# Minibinder variants against a peptidase A2 domain-containing protein

The target was a peptidase A2 domain-containing protein from a marine sediment metagenome.

Target sequence: MKFPYLTLPSITPLGKTIIDKVPILKIEFKEFYLNCMIDTGAHVSMMPAEFGVAIGLNIKRGEPLLITGIDNIAIPSYIHKVEFYVGKILCKIEVAFSEKFKFPYGLLGRRDFFDMFKIHFYQSEGFFELETY

Starting binder sequence: SQQKGLANAKVRKRFLQLALKRIEETLANDKGMSKDTRKAFKKLRKKARRYLRTGKNTRKSVAAFRQKFFELLWIAMIESQ

Here is the predicted structure of the unmutated complex.
């Protein structure tokens, strides 16, 4: 399965705007989809709380997890088992949801998701590929 | 359980409350979004407030709201700097 890289604006700590090529994957639910970045730097997948409520979860019933970001500020999250499709492939992963996570996309980390797919990055060619094991 | 989704009125209410909070934060803090995107967020804010005030909404109407909400968040990110 082949997917395009997207070009997204990003801001450096010094306030300069840079252009970043980002592997954005649409994860599919029965009636809609959500955008996620494939993030080898993340261990646990993480999503905005709005994503979790949108799929019917009661966020605070998940297992609590405190996540420390780059700015060394810890944010509360709650882990849930989540099911979605990528194409026709059913994916079952654990995801940490947080009200403090403000991006309009989720992060797909190494835990669970990277065991389901071989991920081929062709950034200079503008695409990435997912292949089942 | 994901099986309940927006068919459950309590789920719709919780989603609308959280979405409204995010819309208000975005309108207050995002200075880079276009005038058209800001106007669309204001329309969505008005709709969320009405749904929460009246309790009158359906799975279908909130699903359309959800679609627009996530689309606008994405567009605002693209437009911001």
């Amino acid at each position: 399965m082949k997917f395009p890289y997207l070009t997204l604006p990003s801001i450096t700590p010094l306030g300069k705007t840079i252009i970043d090529k980002v592997p954005i994957l649409k994860i599919e639910f029965k009636e809609f989809y959500l955008n996620c970045m494939i993030d080898t730097g993340a261990h646990v997948s993480m999503m905005p709380a709005e994503f979790g409520v949108a799929i019917g979860l009661n966020i605070k019933r998940g297992e609590p997890l405190l996540i420390t970001g780059i700015d060394n500020i810890a944010i509360p999250s709650y882990i849930h088992k989540v099911e979605f499709y990528v194409g026709k492939i059913l994916c079952k992963i654990e995801v940490a949801f947080s009200e403090k996570f403000k991006f309009p996309y989720g992060l797909l980390g190494r835990r669970d998701f990277f065991d389901m797919f071989k991920i081929h990055f062709y950034q200079s060619e503008g695409f990435f590929e997912l292949e089942t094991y | 359980s994901q099986q309940k989704g927006l068919a459950n009125a309590k789920v719709r209410k919780r989603f609308l409350q959280l979405a409204l909070k995010r819309i208000e934060e975005t309108l207050a803090n995002d200075k880079g979004m276009s005038k058209d995107t800001r106007k669309a967020f204001k329309k969505l804010r008005k709709k969320a407030r009405r749904y929460l005030r009246t309790g009158k909404n359906t799975r279908k109407s909130v699903a359309a709201f959800r679609q627009k909400f996530f689309e606008l968040l994405w567009i605002a990110m693209i437009e911001s700097q």

All structures and outcomes described here came from computational prediction, and none was confirmed by experiment.

## Helix 3 and the N-terminus

The first variant changed binder Trp74 to Tyr in helix 3. The tryptophan had packed against target Leu6, Leu8, Ile24, Asn35, Pro104 and Tyr105. The modelled interface deteriorated sharply. Tyrosine reached only Leu8 and Tyr105, suggesting that its smaller ring could not span this largely hydrophobic patch.

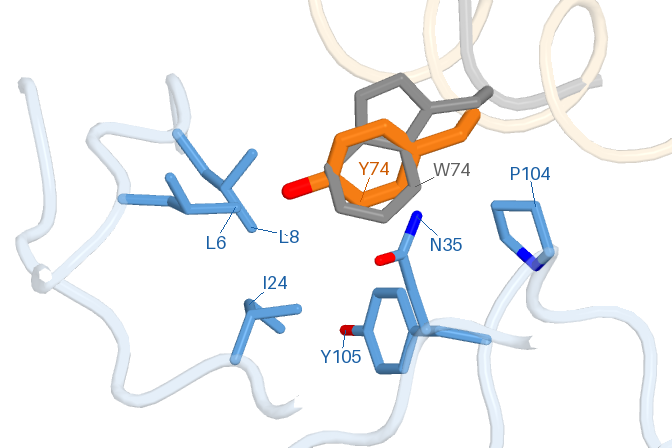
Trp74 to Tyr beside target Leu6, Leu8, Ile24, Asn35, Pro104 and Tyr105, with the old side chain gray, the new one orange and target residues blue. In every panel, a dashed line is a polar contact in that particular model; a bond that most other predictions lack is treated as absent in the text.

In the N-terminal loop, binder Ser1 to Tyr replaced a residue that only grazed target Gly56 and Leu57. This variant scored far below the parent sequence, still the starting design. The tyrosine found no stable partner, but the contacts did not explain so large a drop.

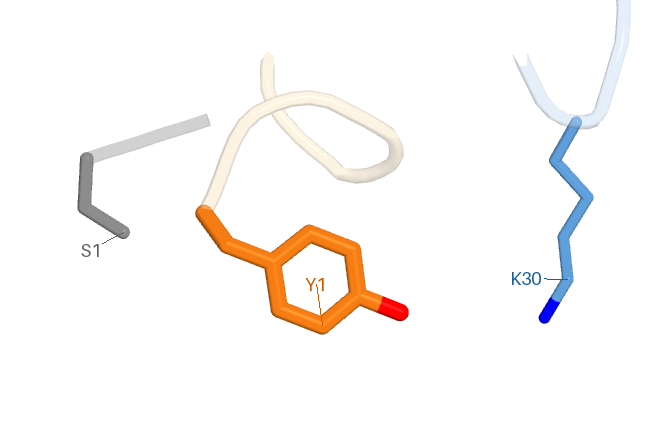
Ser1 to Tyr, shown with target Lys30.

## The helix 1 face

Binder Phe15 to Asn was combined with Glu25 to Gln. Phe15 had rested on Val53 and Ala54 in a target helix, and Glu25 had formed a salt bridge with target Lys102. The result was a much poorer predicted binder. Asn15 retained only Ala54, and Gln25 made no steady contact. Reduced hydrophobic cover and the missing charge pair could each have contributed.

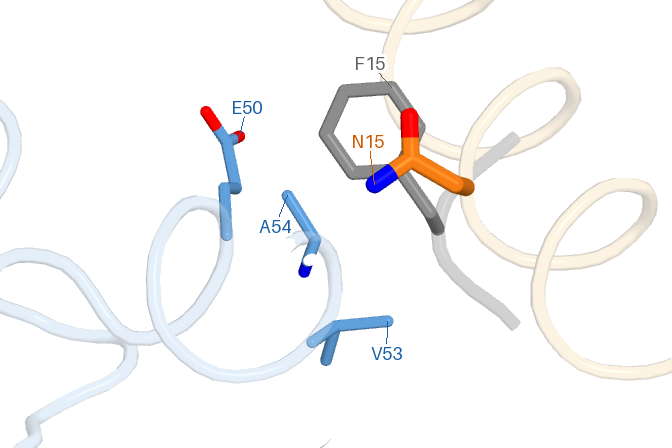
Phe15 to Asn beside target Glu50, Val53 and Ala54.

Binder Arg22 to Gln was tested alone. The arginine had formed a salt bridge with target Glu50, hydrogen-bonded to the Phe101 backbone and packed against Lys102 despite their like charges. By the model, the variant was far less likely to bind. No reliable pose emerged, so new contacts could not be assigned. A shorter, neutral side chain probably could not link Glu50 to the neighbouring target loop.

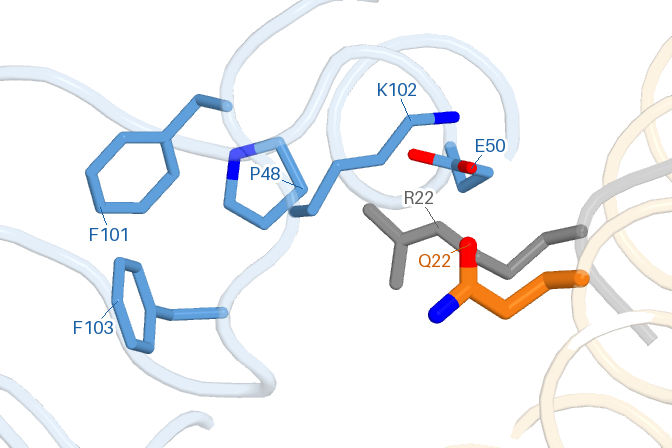
Arg22 to Gln with target Pro48, Glu50, Phe101, Lys102 and Phe103.

Another variant paired binder Phe15 to Tyr with Glu25 to Ala, altering the contacts with target Val53 and Ala54 and with Lys102, respectively. It was greatly inferior by the score. Tyr15 lay against Glu50 and Ala54, Ala25 had no lasting partner, and binder Arg22 stopped packing on Glu50 and Lys102. An aromatic ring at position 15 did not preserve the score, although the lost salt bridge might have been responsible.

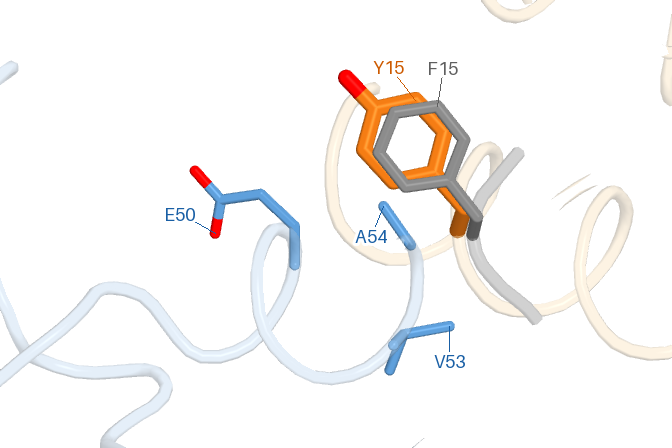
Phe15 to Tyr beside target Glu50, Val53 and Ala54.

## The N-terminus and the interface arginines

Binder Ser1 to Gly and Gln2 to Phe were introduced together. Ser1 had brushed target Gly56 and Leu57, while Gln2 had packed on Ile55, Val82 and Glu83 and hydrogen-bonded to the Glu83 backbone. The variant scored below the parent sequence. Both new residues made backbone hydrogen bonds to Glu83, Phe2 packed on target Tyr85, and binder Gln3 took over Ile55. The loop appeared to have shifted into a less favorable arrangement, for which neither change could be singled out.

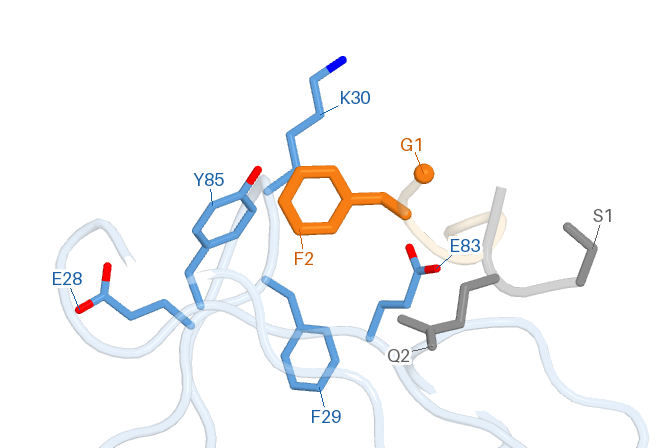
Ser1 to Gly and Gln2 to Phe near target Glu28, Phe29, Lys30, Glu83 and Tyr85, with the old binder overlaid on the new pose.

Binder Arg22 to Phe was then combined with Arg66 to Gln. Arg22 had linked target Glu50 with Phe101 and Lys102. Arg66, in helix 3, had formed a salt bridge with target Glu31, packed on Phe32 and Ala54, and hydrogen-bonded to the Ala54 backbone. The modelled interface deteriorated severely, and the binder could not be placed with confidence. This resembled the earlier loss of Arg22 alone, though a contribution from Gln66 could not be excluded.

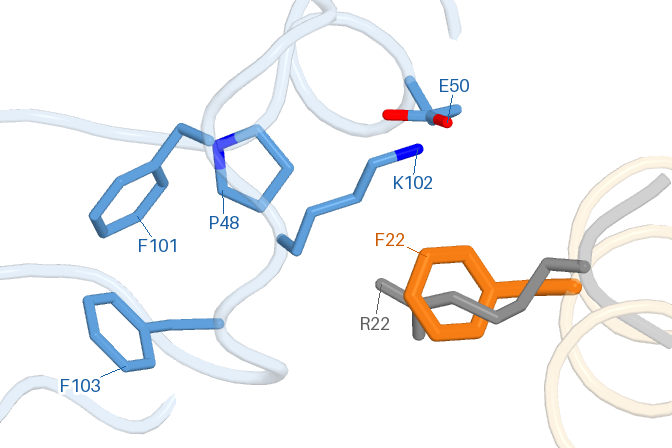
Arg22 to Phe with target Pro48, Glu50, Phe101, Lys102 and Phe103.

Binder Arg66 to Ala, on its own, removed the side chain that had reached target Glu31, Phe32 and Ala54. This variant was a better predicted binder and became the parent sequence. Ala66 made no steady contact, but binder Gln3 now packed on target Leu57, binder Leu6 on Ala54 and Phe15 on Glu50, while Gln2 lost Ile55 and Glu83. The arginine may have suited the site poorly despite its salt bridge, and its removal perhaps let neighbouring residues settle.

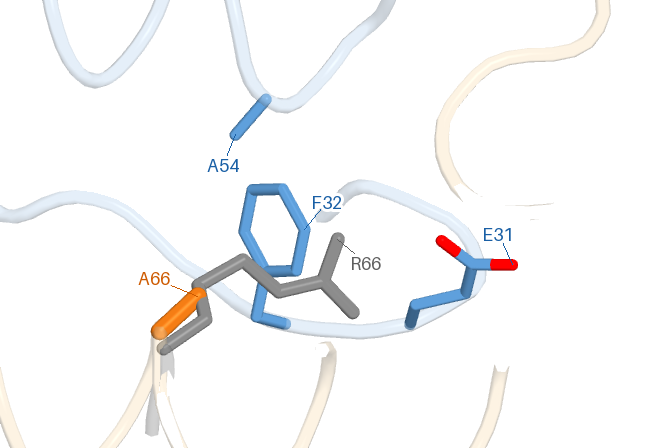
Arg66 to Ala beside target Glu31, Phe32 and Ala54.

## Helix 3 near target Pro104

Binder Trp74 to Tyr was repeated in the Ala66 background, where the tryptophan touched target Leu6, Leu8, Ile24, Asn35 and Tyr105. The variant was inferior by the score. Tyr74 contacted Leu8, Pro104 and Tyr105 but again missed Leu6, Ile24 and Asn35, supporting the inference that this site needed the broader indole ring.

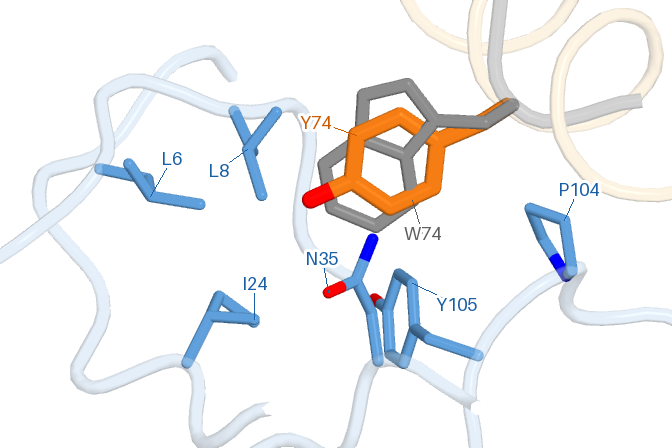
Trp74 to Tyr in the Ala66 background, with target Leu6, Leu8, Ile24, Asn35, Pro104 and Tyr105.

Next, binder Leu73 to Lys replaced a side chain that packed on target Pro104. The model rated this variant much less likely to bind. Lys73 left the proline and formed a salt bridge with target Glu50, and binder Arg22 lost a hydrogen bond to the Lys102 backbone. The lysine may have competed with Arg22 for Glu50 while giving up a useful nonpolar contact.

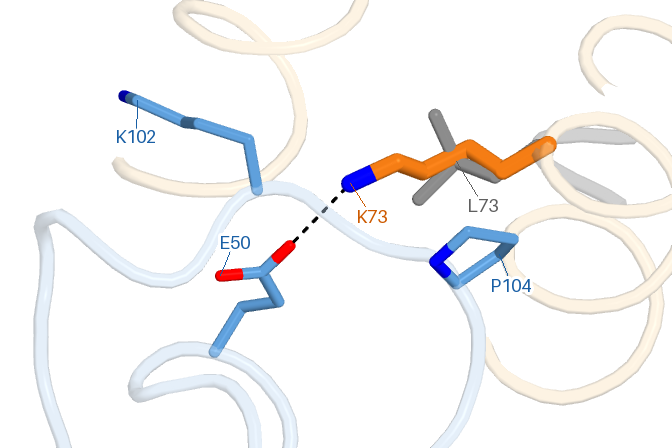
Leu73 to Lys with target Glu50, Lys102 and Pro104.

## The N-terminal loop and early helix 3

Binder Leu6 to Tyr was made together with Arg59 to Glu. Leu6 had packed on target Ala54, and Arg59, in helix 3, had formed a salt bridge with target Glu31. The pair scored far below the parent sequence. Tyr6 added packing on Phe32 and a hydrogen bond to the Ala54 backbone. Glu59 paired with target Lys30 but sat near the like charge of Glu31. That repulsion was a plausible cause, although neither change was tested separately.

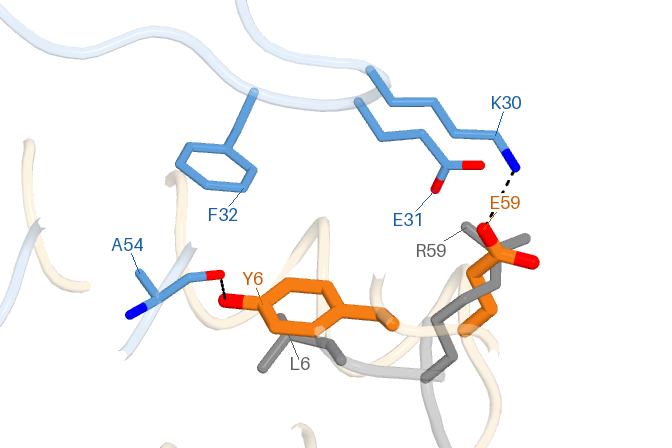
Leu6 to Tyr and Arg59 to Glu with target Lys30, Glu31, Phe32 and Ala54.

Binder Gln3 to Tyr was paired with Gln67 to Thr. Gln3 had packed on target Gly56 and Leu57, Gln67 had packed on Phe32 and Tyr33, and they had hydrogen-bonded to the backbones of Gly56 and Tyr33, respectively. The score was essentially unchanged, and the parent sequence was retained. Tyr3 only skimmed Ile55, Gly56 and Glu83, and Thr67 scarcely reached Phe32. New packing of binder Val11, Arg14 and Leu18 on target Val53 may have offset these losses.

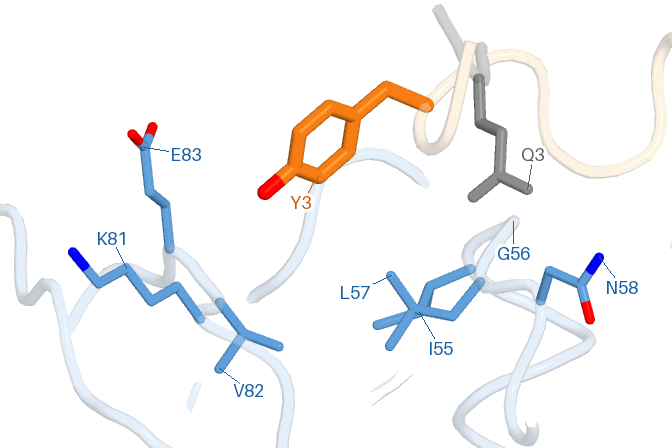
Gln3 to Tyr near target Ile55, Gly56, Leu57, Asn58, Lys81, Val82 and Glu83.

## Helices 1 and 3 around the target helix

Binder Phe15 to Asp was examined alone. In this parent sequence, the ring lay on target Glu50 and Ala54. The variant was a far poorer predicted binder. Asp15 touched only Val53, and binder Val11 and Leu18 lost target Gly56 and Ala49, respectively. A short, acidic side chain probably covered the target helix poorly and was unfavorable near Glu50.

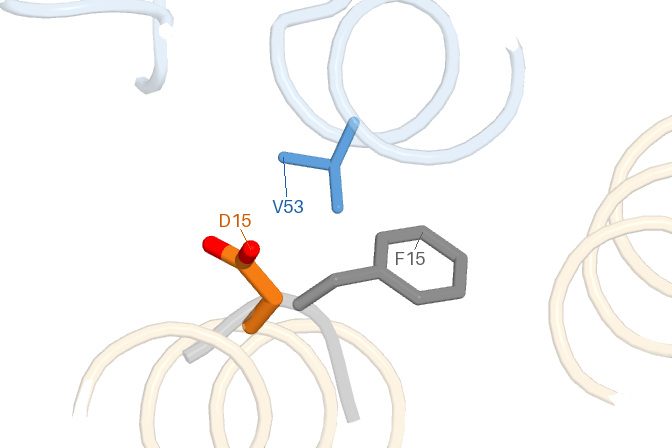
Phe15 to Asp beside target Val53, with the old binder overlaid on the new pose.

Binder Leu73 to Phe placed an aromatic ring where leucine had packed on target Pro104. The modelled interface deteriorated. Phe73 made only marginal contact with the proline. Together with the lysine variant, this suggested that leucine's shape mattered and that hydrophobicity alone was insufficient.

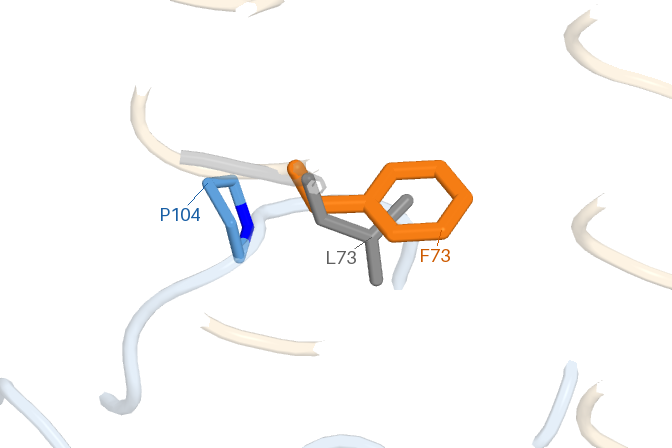
Leu73 to Phe beside target Pro104.

Binder Ala19 to Thr in helix 1 was combined with Ala66 to Tyr in helix 3. Neither alanine had made a steady target contact. The modelled interface improved, and this variant became the parent sequence. Thr19 packed on target Glu50, while Tyr66 packed on Phe32, Tyr33, Phe51 and Ala54 and hydrogen-bonded to the Tyr33 backbone. Tyrosine plausibly suited this aromatic site better than alanine or the original charged arginine, but the gain could not be divided between the two changes.

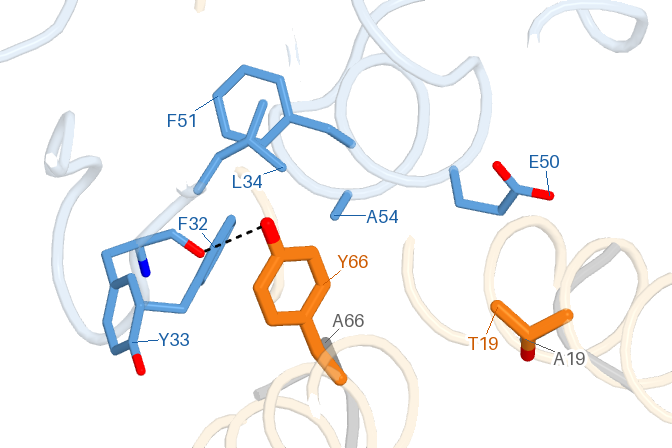
Ala19 to Thr and Ala66 to Tyr with target Phe32, Tyr33, Leu34, Glu50, Phe51 and Ala54.

Binder Val11 to Ala shortened a helix 1 side chain that packed on target Ala54 and Gly56. The variant scored about level with the parent sequence and was not carried forward. Ala11 lightly touched Val53 and Gly56, and binder Gln3 gained a hydrogen bond to the target Lys81 backbone. The valine's packing appeared either minor or readily compensated.

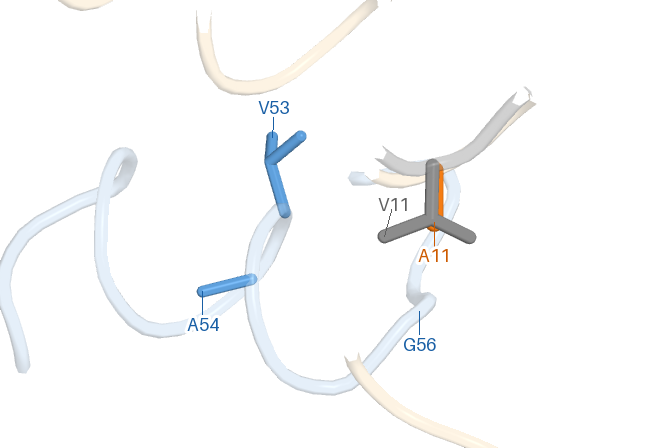
Val11 to Ala near target Val53, Ala54 and Gly56.

## The interface as a whole

The best design differed from the start by Ala19 to Thr and Arg66 to Tyr, the latter reached by way of alanine. It scored far above the starting design, and its interface was predicted with confidence.

Final binder sequence: SQQKGLANAKVRKRFLQLTLKRIEETLANDKGMSKDTRKAFKKLRKKARRYLRTGKNTRKSVAAFYQKFFELLWIAMIESQ

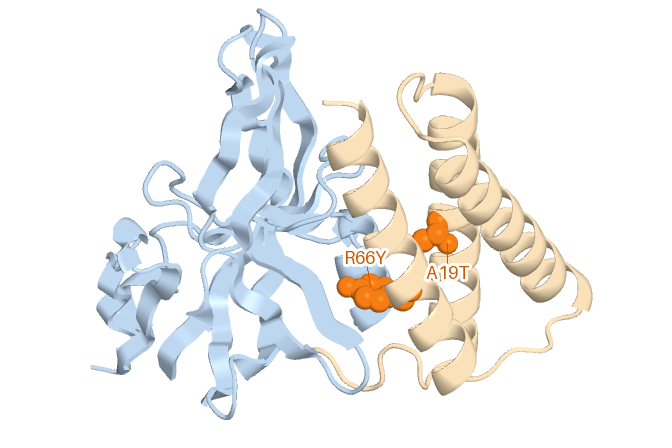
The final complex, with the target pale blue, the binder pale orange and the side chains that differ from the start as orange spheres.

The predictions favored a binder that covered the target's hydrophobic patches with closely fitting side chains. In helix 3, this meant tryptophan at position 74 for the patch around target Leu6, Leu8, Ile24 and Tyr105, and leucine at 73 near Pro104. Binder Phe69, Phe70 and Met77 also packed on the target but were never varied. At position 66, alanine was preferred to arginine, and the best result came from tyrosine against target Phe32, Tyr33 and Phe51, together with Thr19 against Glu50.

In helix 1, the predictions favored phenylalanine at position 15 over the target helix and arginine at 22 paired with target Glu50. Keeping binder Glu25 opposite target Lys102 and Arg59 opposite Glu31 also appeared prudent, although both were changed only in combinations. Position 11 tolerated alanine, and positions 3 and 67 tolerated a joint change.

The predictions argued against a smaller ring at binder position 74, lysine or phenylalanine at 73, an acid at 15, loss of Arg22, and tyrosine at the N-terminus. A salt bridge was no guarantee of a better predicted binder, since removing the one made by Arg66 raised the score and adding one through Lys73 accompanied a large fall.